# A nanobody against a HEPN domain-containing protein from Aquificota

Target sequence: MSKGFLKTAEQLYELGKKSRGEKSEFAFRSAISRAYYGVLWYIRDFYKLRESEDLHKIVLKQIDKKHGLLVKKLFLELKYARVDADYKKKNLKDIKLIDKNTAGYYIKLANALIKYIERGL

Starting nanobody sequence: EVQLVESGGGLVQPGGSLRLSCAASGFDFSDYLMSWVRQAPGKGLEWVSYISPLSILINYADSVKGRFTISRDNSKNTLYLQMNSLRAEDTASYYCARDTDDDGGLDVWGQGTLVTVSS

The site is a helical stretch of the target, from K72 to D84, and the lysine-rich loop that follows. The nanobody's CDR1 meets target K72 and K73, CDR2 lies along E77, Y80 and D84, and CDR3 reaches K79, Y80 and K89. Numbering runs sequentially along each chain rather than by an antibody scheme, and every edit is to the binder.

All structures and binding outcomes here are computed, and none has been measured. Each step is compared with the running best, initially the starting design.

## CDR1 and CDR2 along the helix

Step 1 combines D31E and P53M. In CDR1, D31 forms salt bridges with target K72 and K73 and rests against L76; in CDR2, P53 lies on target Y80. The pair severely compromises predicted affinity. The variant has no reliable pose, so its contacts cannot be read. Longer side chains or the loss of proline's rigidity may disturb the fit.

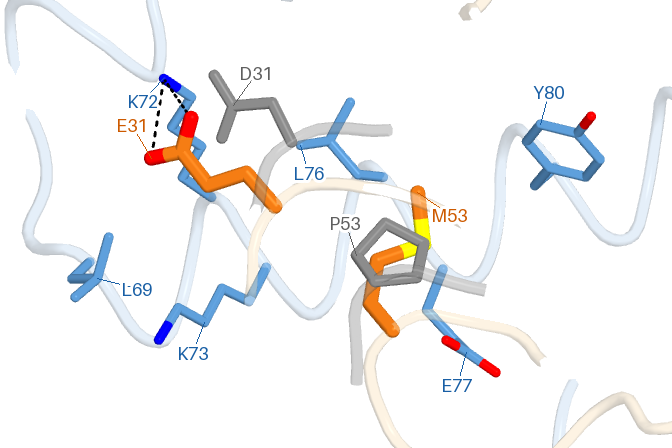
D31E and P53M near target K72, K73 and Y80, with old side chains in gray, new ones in orange and target residues in blue. Dashes in these pictures mark polar contacts in a single prediction; the text follows the consensus of the predictions, so the two can differ.

Step 2 is L57I, at a CDR2 leucine that leans on target D84. Upon this edit, the complex is predicted to form less readily. No dependable pose emerges. Isoleucine is the same size as leucine but branches nearer the backbone, so shape may matter here.

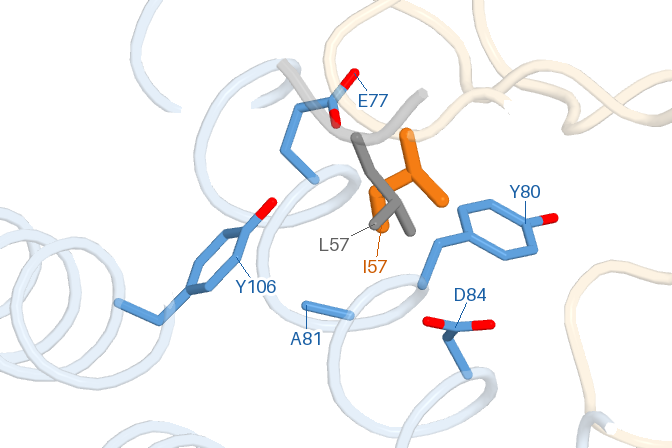
L57I beside target A81, D84 and Y106.

Step 3 pairs D31N with L54K. D31 holds the two target lysines, while L54 in CDR2 touches target K73, L74 and E77 and makes a backbone hydrogen bond to E77. Together the edits make the modelled binder bind far worse, and its placement becomes uncertain. Removing an acid and adding a lysine plausibly both work against this positively charged patch.

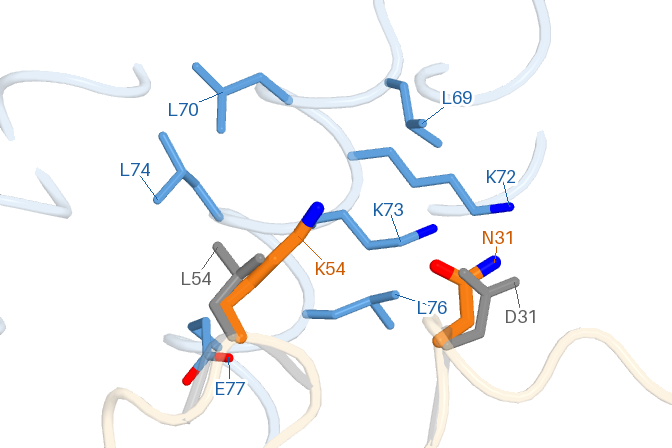
D31N and L54K overlaid on the earlier design's pose, near target K72, K73, L74 and E77.

## The surface around target Y80, V83 and Y87

Step 4 makes D99T and G105S in CDR3. D99 has a salt bridge with target K89, and G105 has no lasting target contact. The variant is predicted to bind more strongly and becomes the running best. T99 gives up the salt bridge and makes a backbone hydrogen bond with target Y80, binder D103 settles against target Y87, and S105 stays clear of the target. The loop may sit better this way, though neither edit can be credited alone.

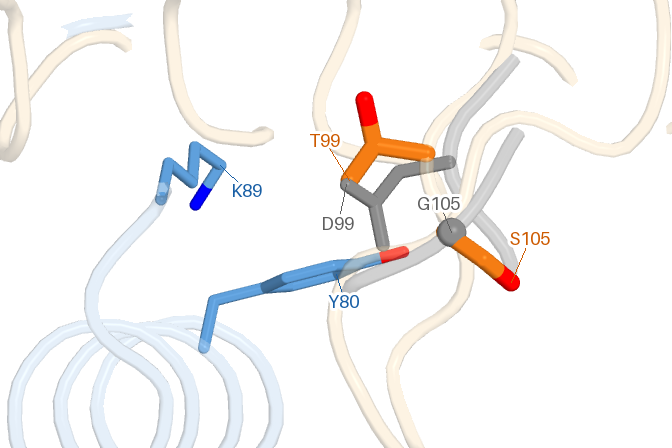
D99T and G105S with target Y80 and K89.

Step 5 is L33A, at a CDR1 leucine that both contacts target Y80 and makes a backbone hydrogen bond with it. Predicted affinity goes up, and the edit is carried forward. A33 still touches Y80, without the hydrogen bond. Binder D28 gains a salt bridge to target K73, N59 replaces Y50 as the hydrogen-bond partner of target D84, and L54 leaves target L74. The smaller side chain probably lets the binder reseat around the tyrosine.

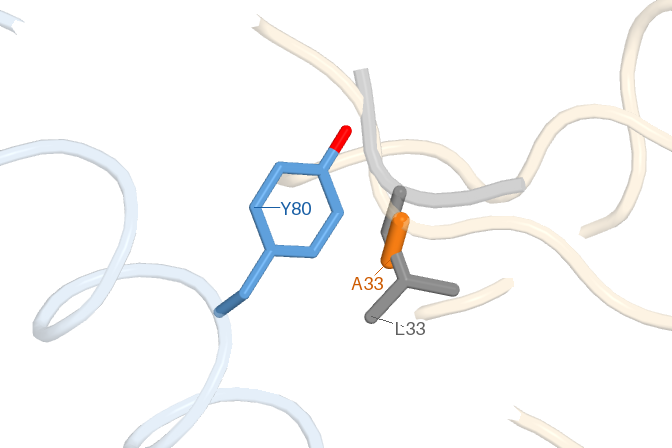
L33A next to target Y80.

Step 6 is D103E, at a CDR3 aspartate that now only grazes target V83 and Y87. The mutation compromises predicted affinity. E103 brushes V83 alone, and binder D101 loses its packing against target Y80, although Y50 and L57 gain contacts. The longer acid finds no partner and may unsettle the loop.

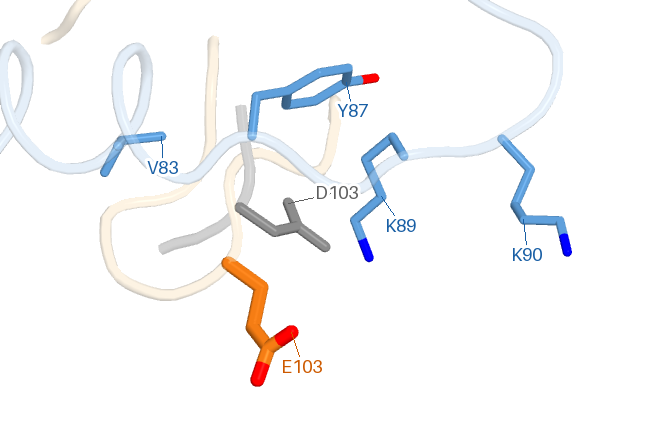
D103E near target V83, Y87, K89 and K90.

## The helix face and the CDR3 loop

Step 7 is L54I. The leucine lies against target K73 and E77, with a backbone hydrogen bond to E77. With isoleucine, the modelled complex forms less readily. I54 keeps both interactions with E77 but no longer reaches K73, suggesting that leucine's branching farther from the backbone helps span the two.

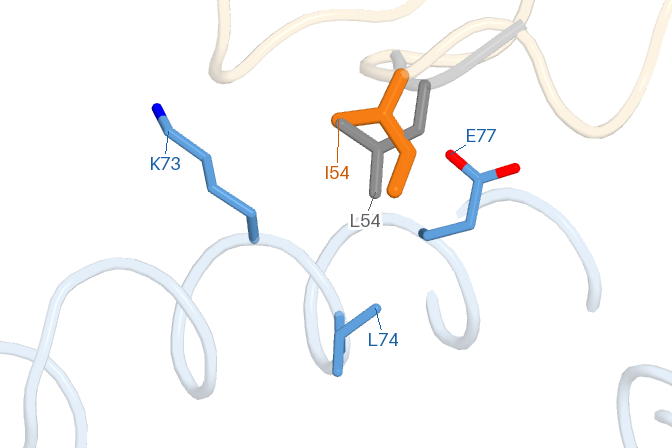
L54I beside target K73, L74 and E77.

Step 8 combines D31E with D101G. D31 pairs with target K72 and K73, while D101 in CDR3 rests on target K79 and Y80 and forms a salt bridge with K79. These edits are expected to make the nanobody bind worse. E31 keeps K72 and L76 but loses K73, as does binder D28. G101 makes backbone hydrogen bonds with target Y80 and R82 but has no side chain for K79. Three lost salt bridges may outweigh the new contacts, including those of binder Y50, L57 and N59.

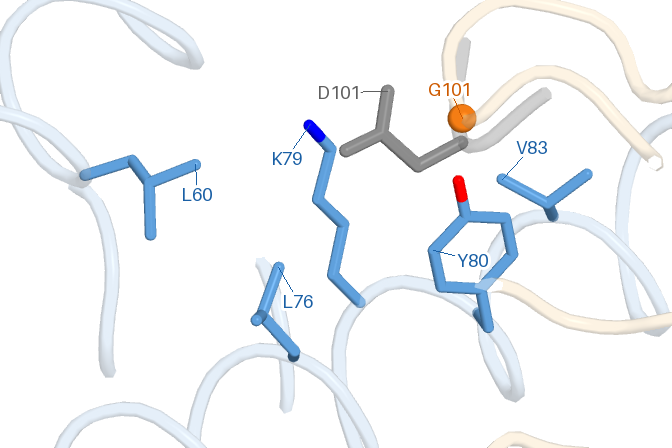
D101G with target K79, Y80 and V83.

Step 9 makes D101F and D103N, replacing the acid paired with target K79 and the one skimming target V83 and Y87. This variant seems, by prediction, to bind less strongly than the running best. F101 spreads over target L60, L76, K79 and Y80 and makes a backbone hydrogen bond with K79, while N103 remains peripheral. The extra hydrophobic contact may not repay the loss of a polar side chain at K79, or of two negative charges.

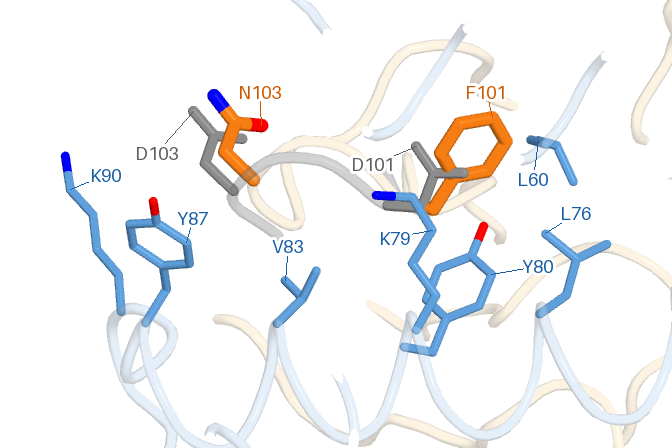
D101F and D103N among target L60, L76, K79, Y80 and Y87.

Step 10 is G104Y, at a CDR3 glycine with only a faint contact to target V83. Predicted affinity goes down. Y104 hydrogen-bonds to target D84 and lies against D84 and Y87, and binder W47 gains target K93. These additions do not explain the decline; the loop may need glycine's flexibility.

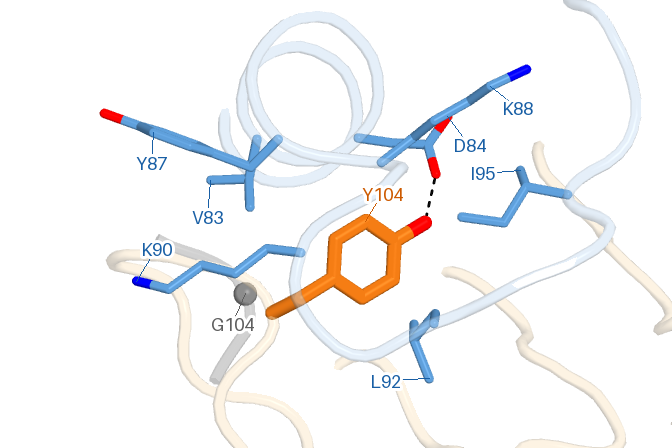
G104Y near target V83, D84 and Y87.

Step 11 brings together P53L, L54S and D102Y. P53 sits on target Y80, L54 spans target K73 and E77, and D102 in CDR3 skims target R82, V83 and Y87. The combination sharply compromises predicted affinity. L53 extends across K73, L76, E77 and Y80, S54 retains only the backbone hydrogen bond to E77, and Y102 stays marginal. Losing proline's constraint and leucine's packing could be responsible, as could losing the acid.

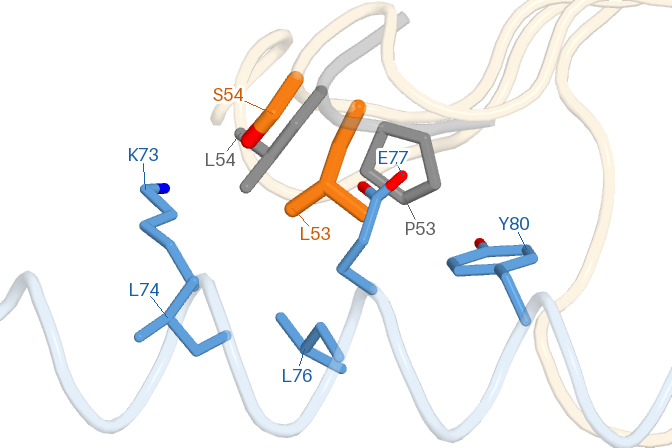
P53L and L54S against target K73, L76, E77 and Y80.

Step 12 pairs P53S with D102L, changing the proline on target Y80 and the same lightly engaged aspartate. Upon these edits, the complex is predicted to form far less readily. There is no trustworthy pose to interpret. Serine is small, so crowding alone is unlikely to account for the results with position 53 edited, though D102L clouds the comparison.

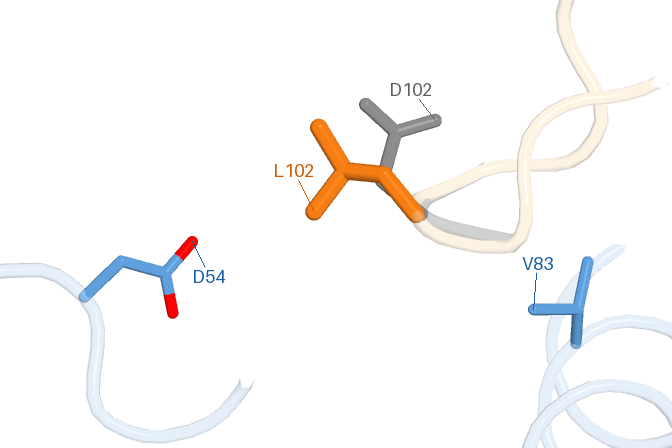
D102L near target D54 and V83.

Step 13 combines P53L and D101E. Both original residues touch target Y80, and D101 also pairs with target K79. The edits make the modelled binder bind worse. E101 preserves the packing and salt bridge and adds a backbone hydrogen bond with Y80. L53 touches target L76 and Y80 and makes a backbone hydrogen bond to E77. No lost contact explains the result, which leaves proline's shaping of CDR2 as one possibility.

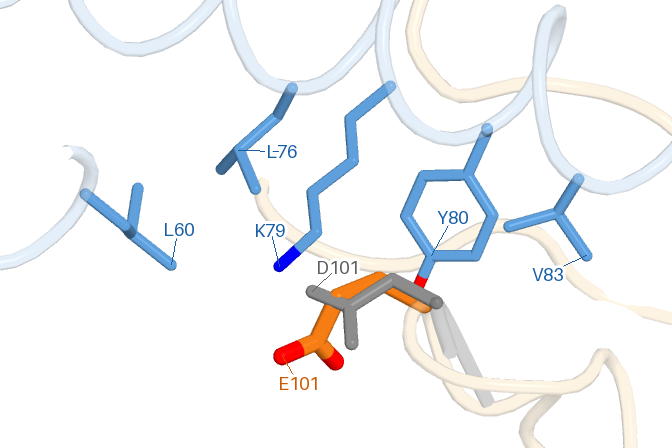
D101E beside target K79 and Y80.

## The CDR1 edge at target K73

Step 14 makes S30R and Y50M. S30 in CDR1 hydrogen-bonds to target K73, and Y50 in CDR2 just grazes target Y80 in the running best. The variant is expected to bind less strongly. R30 puts a positive charge near K73, and binder D28 and D31 both lose their salt bridges to that lysine. M50 only brushes target D84. Repulsion is a likely contributor, although the methionine may share the cost.

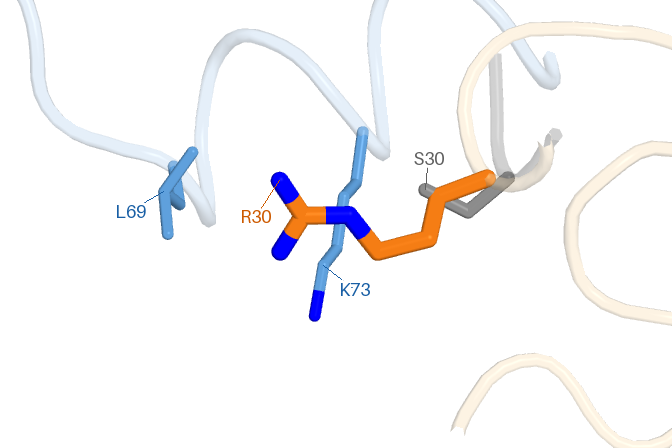
S30R with target L69 and K73.

Step 15 combines S30D, T100S and S105G, the last undoing an earlier edit. S30 hydrogen-bonds to target K73, T100 in CDR3 lightly touches target Y80 and V83, and S105 has no persistent contact. Predicted affinity drops steeply, and the pose becomes unreliable. An acid might seem to suit K73, but binder D28 and D31 already serve it. Crowded negative charge or a loosened CDR3 could each be the cause.

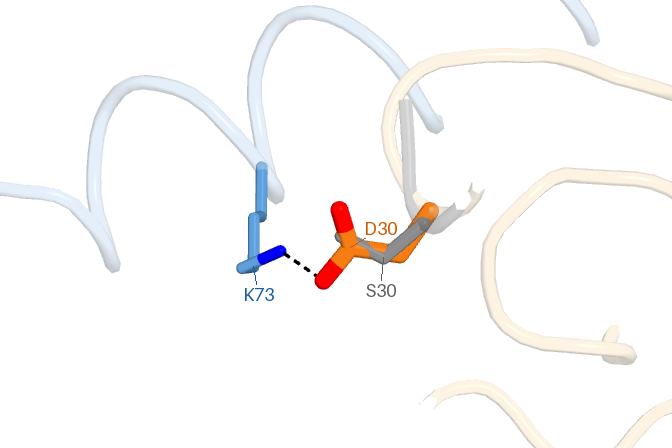
S30D next to target K73.

## CDR2 and CDR3 on either side of target Y80

Step 16 makes S52T, D101N and D102E. S52 in CDR2 hydrogen-bonds to target E77, D101 pairs with target K79, and D102 skims target R82, V83 and Y87. The three edits boost predicted affinity and pass into the running best.

T52 keeps the bond to E77. N101 trades the salt bridge for a hydrogen bond to K79, keeps its packing and adds a backbone hydrogen bond with Y80. E102 reaches target K57. Binder Y50 now bonds to the backbone of Y80 and touches target D84, and binder L57 meets target A81. The gain may come from adding contacts while preserving the polar partners of E77 and K79, but no edit is isolated.

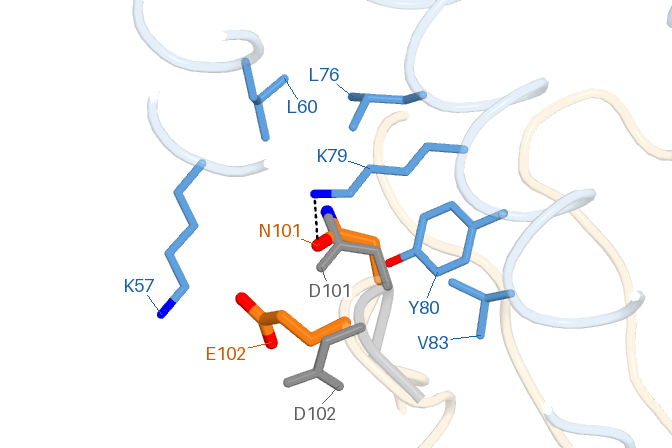
D101N and D102E with target K57, K79 and Y80.

Step 17 combines the reversion A33L with E102P and D103Y. A33 touches target Y80, E102 rests on target K57, and D103 grazes target V83 and Y87. Upon these changes, the modelled complex forms much less readily, with no credible pose. Leucine at 33 was already less favored than alanine, and replacing two acids with proline and tyrosine may also distort CDR3.

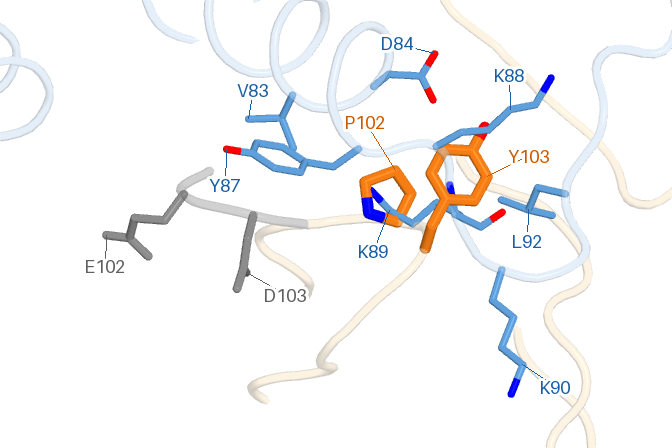
E102P and D103Y overlaid on the earlier design's pose, near target V83, Y87 and K89.

Step 18 pairs P53M with G104N. P53 lies against target E77 and Y80, and G104 is in slight contact with target V83 and K89. The edits are predicted to make the nanobody bind far worse. M53 also reaches target K73 and L76, N104 rests on V83, and binder A33 gains a backbone hydrogen bond with Y80. However, binder Y50 and N101 lose their hydrogen bonds with Y80, and Y50 leaves target D84. Replacing a proline and a glycine may shift both loops.

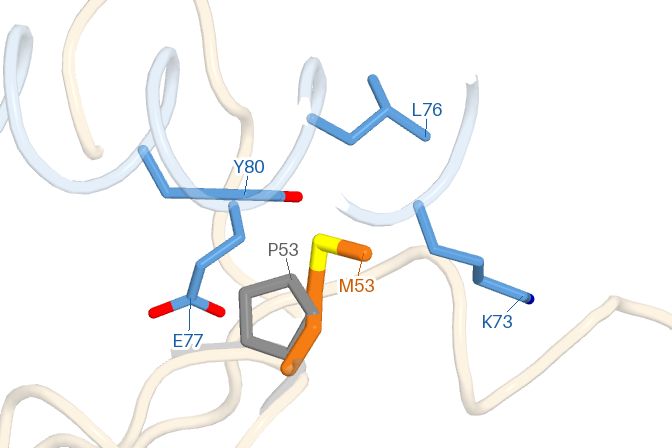
P53M against target K73, L76, E77 and Y80.

## What this target wants

The best design overall comes from step 16 and carries L33A, S52T, D99T, D101N, D102E and G105S. It has a confidently modelled interface and is predicted to bind far better than the starting design.

Final sequence: EVQLVESGGGLVQPGGSLRLSCAASGFDFSDYAMSWVRQAPGKGLEWVSYITPLSILINYADSVKGRFTISRDNSKNTLYLQMNSLRAEDTASYYCARTTNEDGSLDVWGQGTLVTVSS

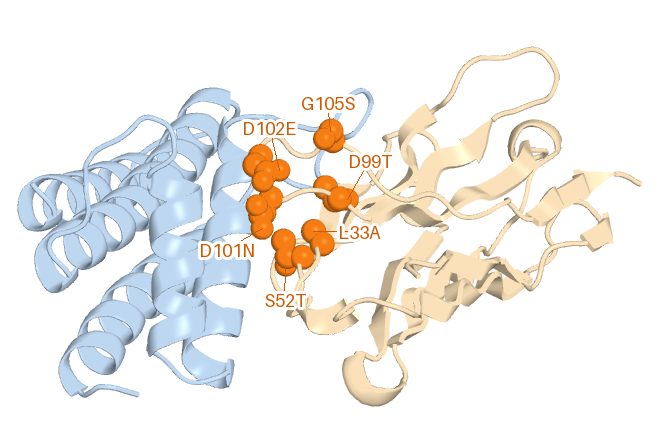
The whole final complex, with the target in pale blue, the binder in pale orange and side chains that differ from the start as orange spheres.

The predictions favor a close fit around target Y80: a small alanine at binder 33, proline at 53, and backbone-mediated hydrogen bonds involving Y50, T99 and N101. At target K72 and K73 they favor the aspartates at 28 and 31, with a neutral serine at 30. Target E77 suits a small hydroxyl side chain at 52, backed by L54 and I56. Toward target A81 and D84, binder L57 provides packing and N59 a hydrogen bond. In CDR3, the favored combination has a short polar residue at 101 for target K79 and glutamate at 102 by target K57.

The predictions disfavor isoleucine at 54 or 57, glutamate at 103 and tyrosine in place of G104. Every variant replacing P53 or D31, or adding positive charge near target K73, also fares worse, though always alongside other edits. Bulky side chains that collect more contacts repeatedly fail to improve predicted binding, so the safer course is modest changes that preserve loop shape.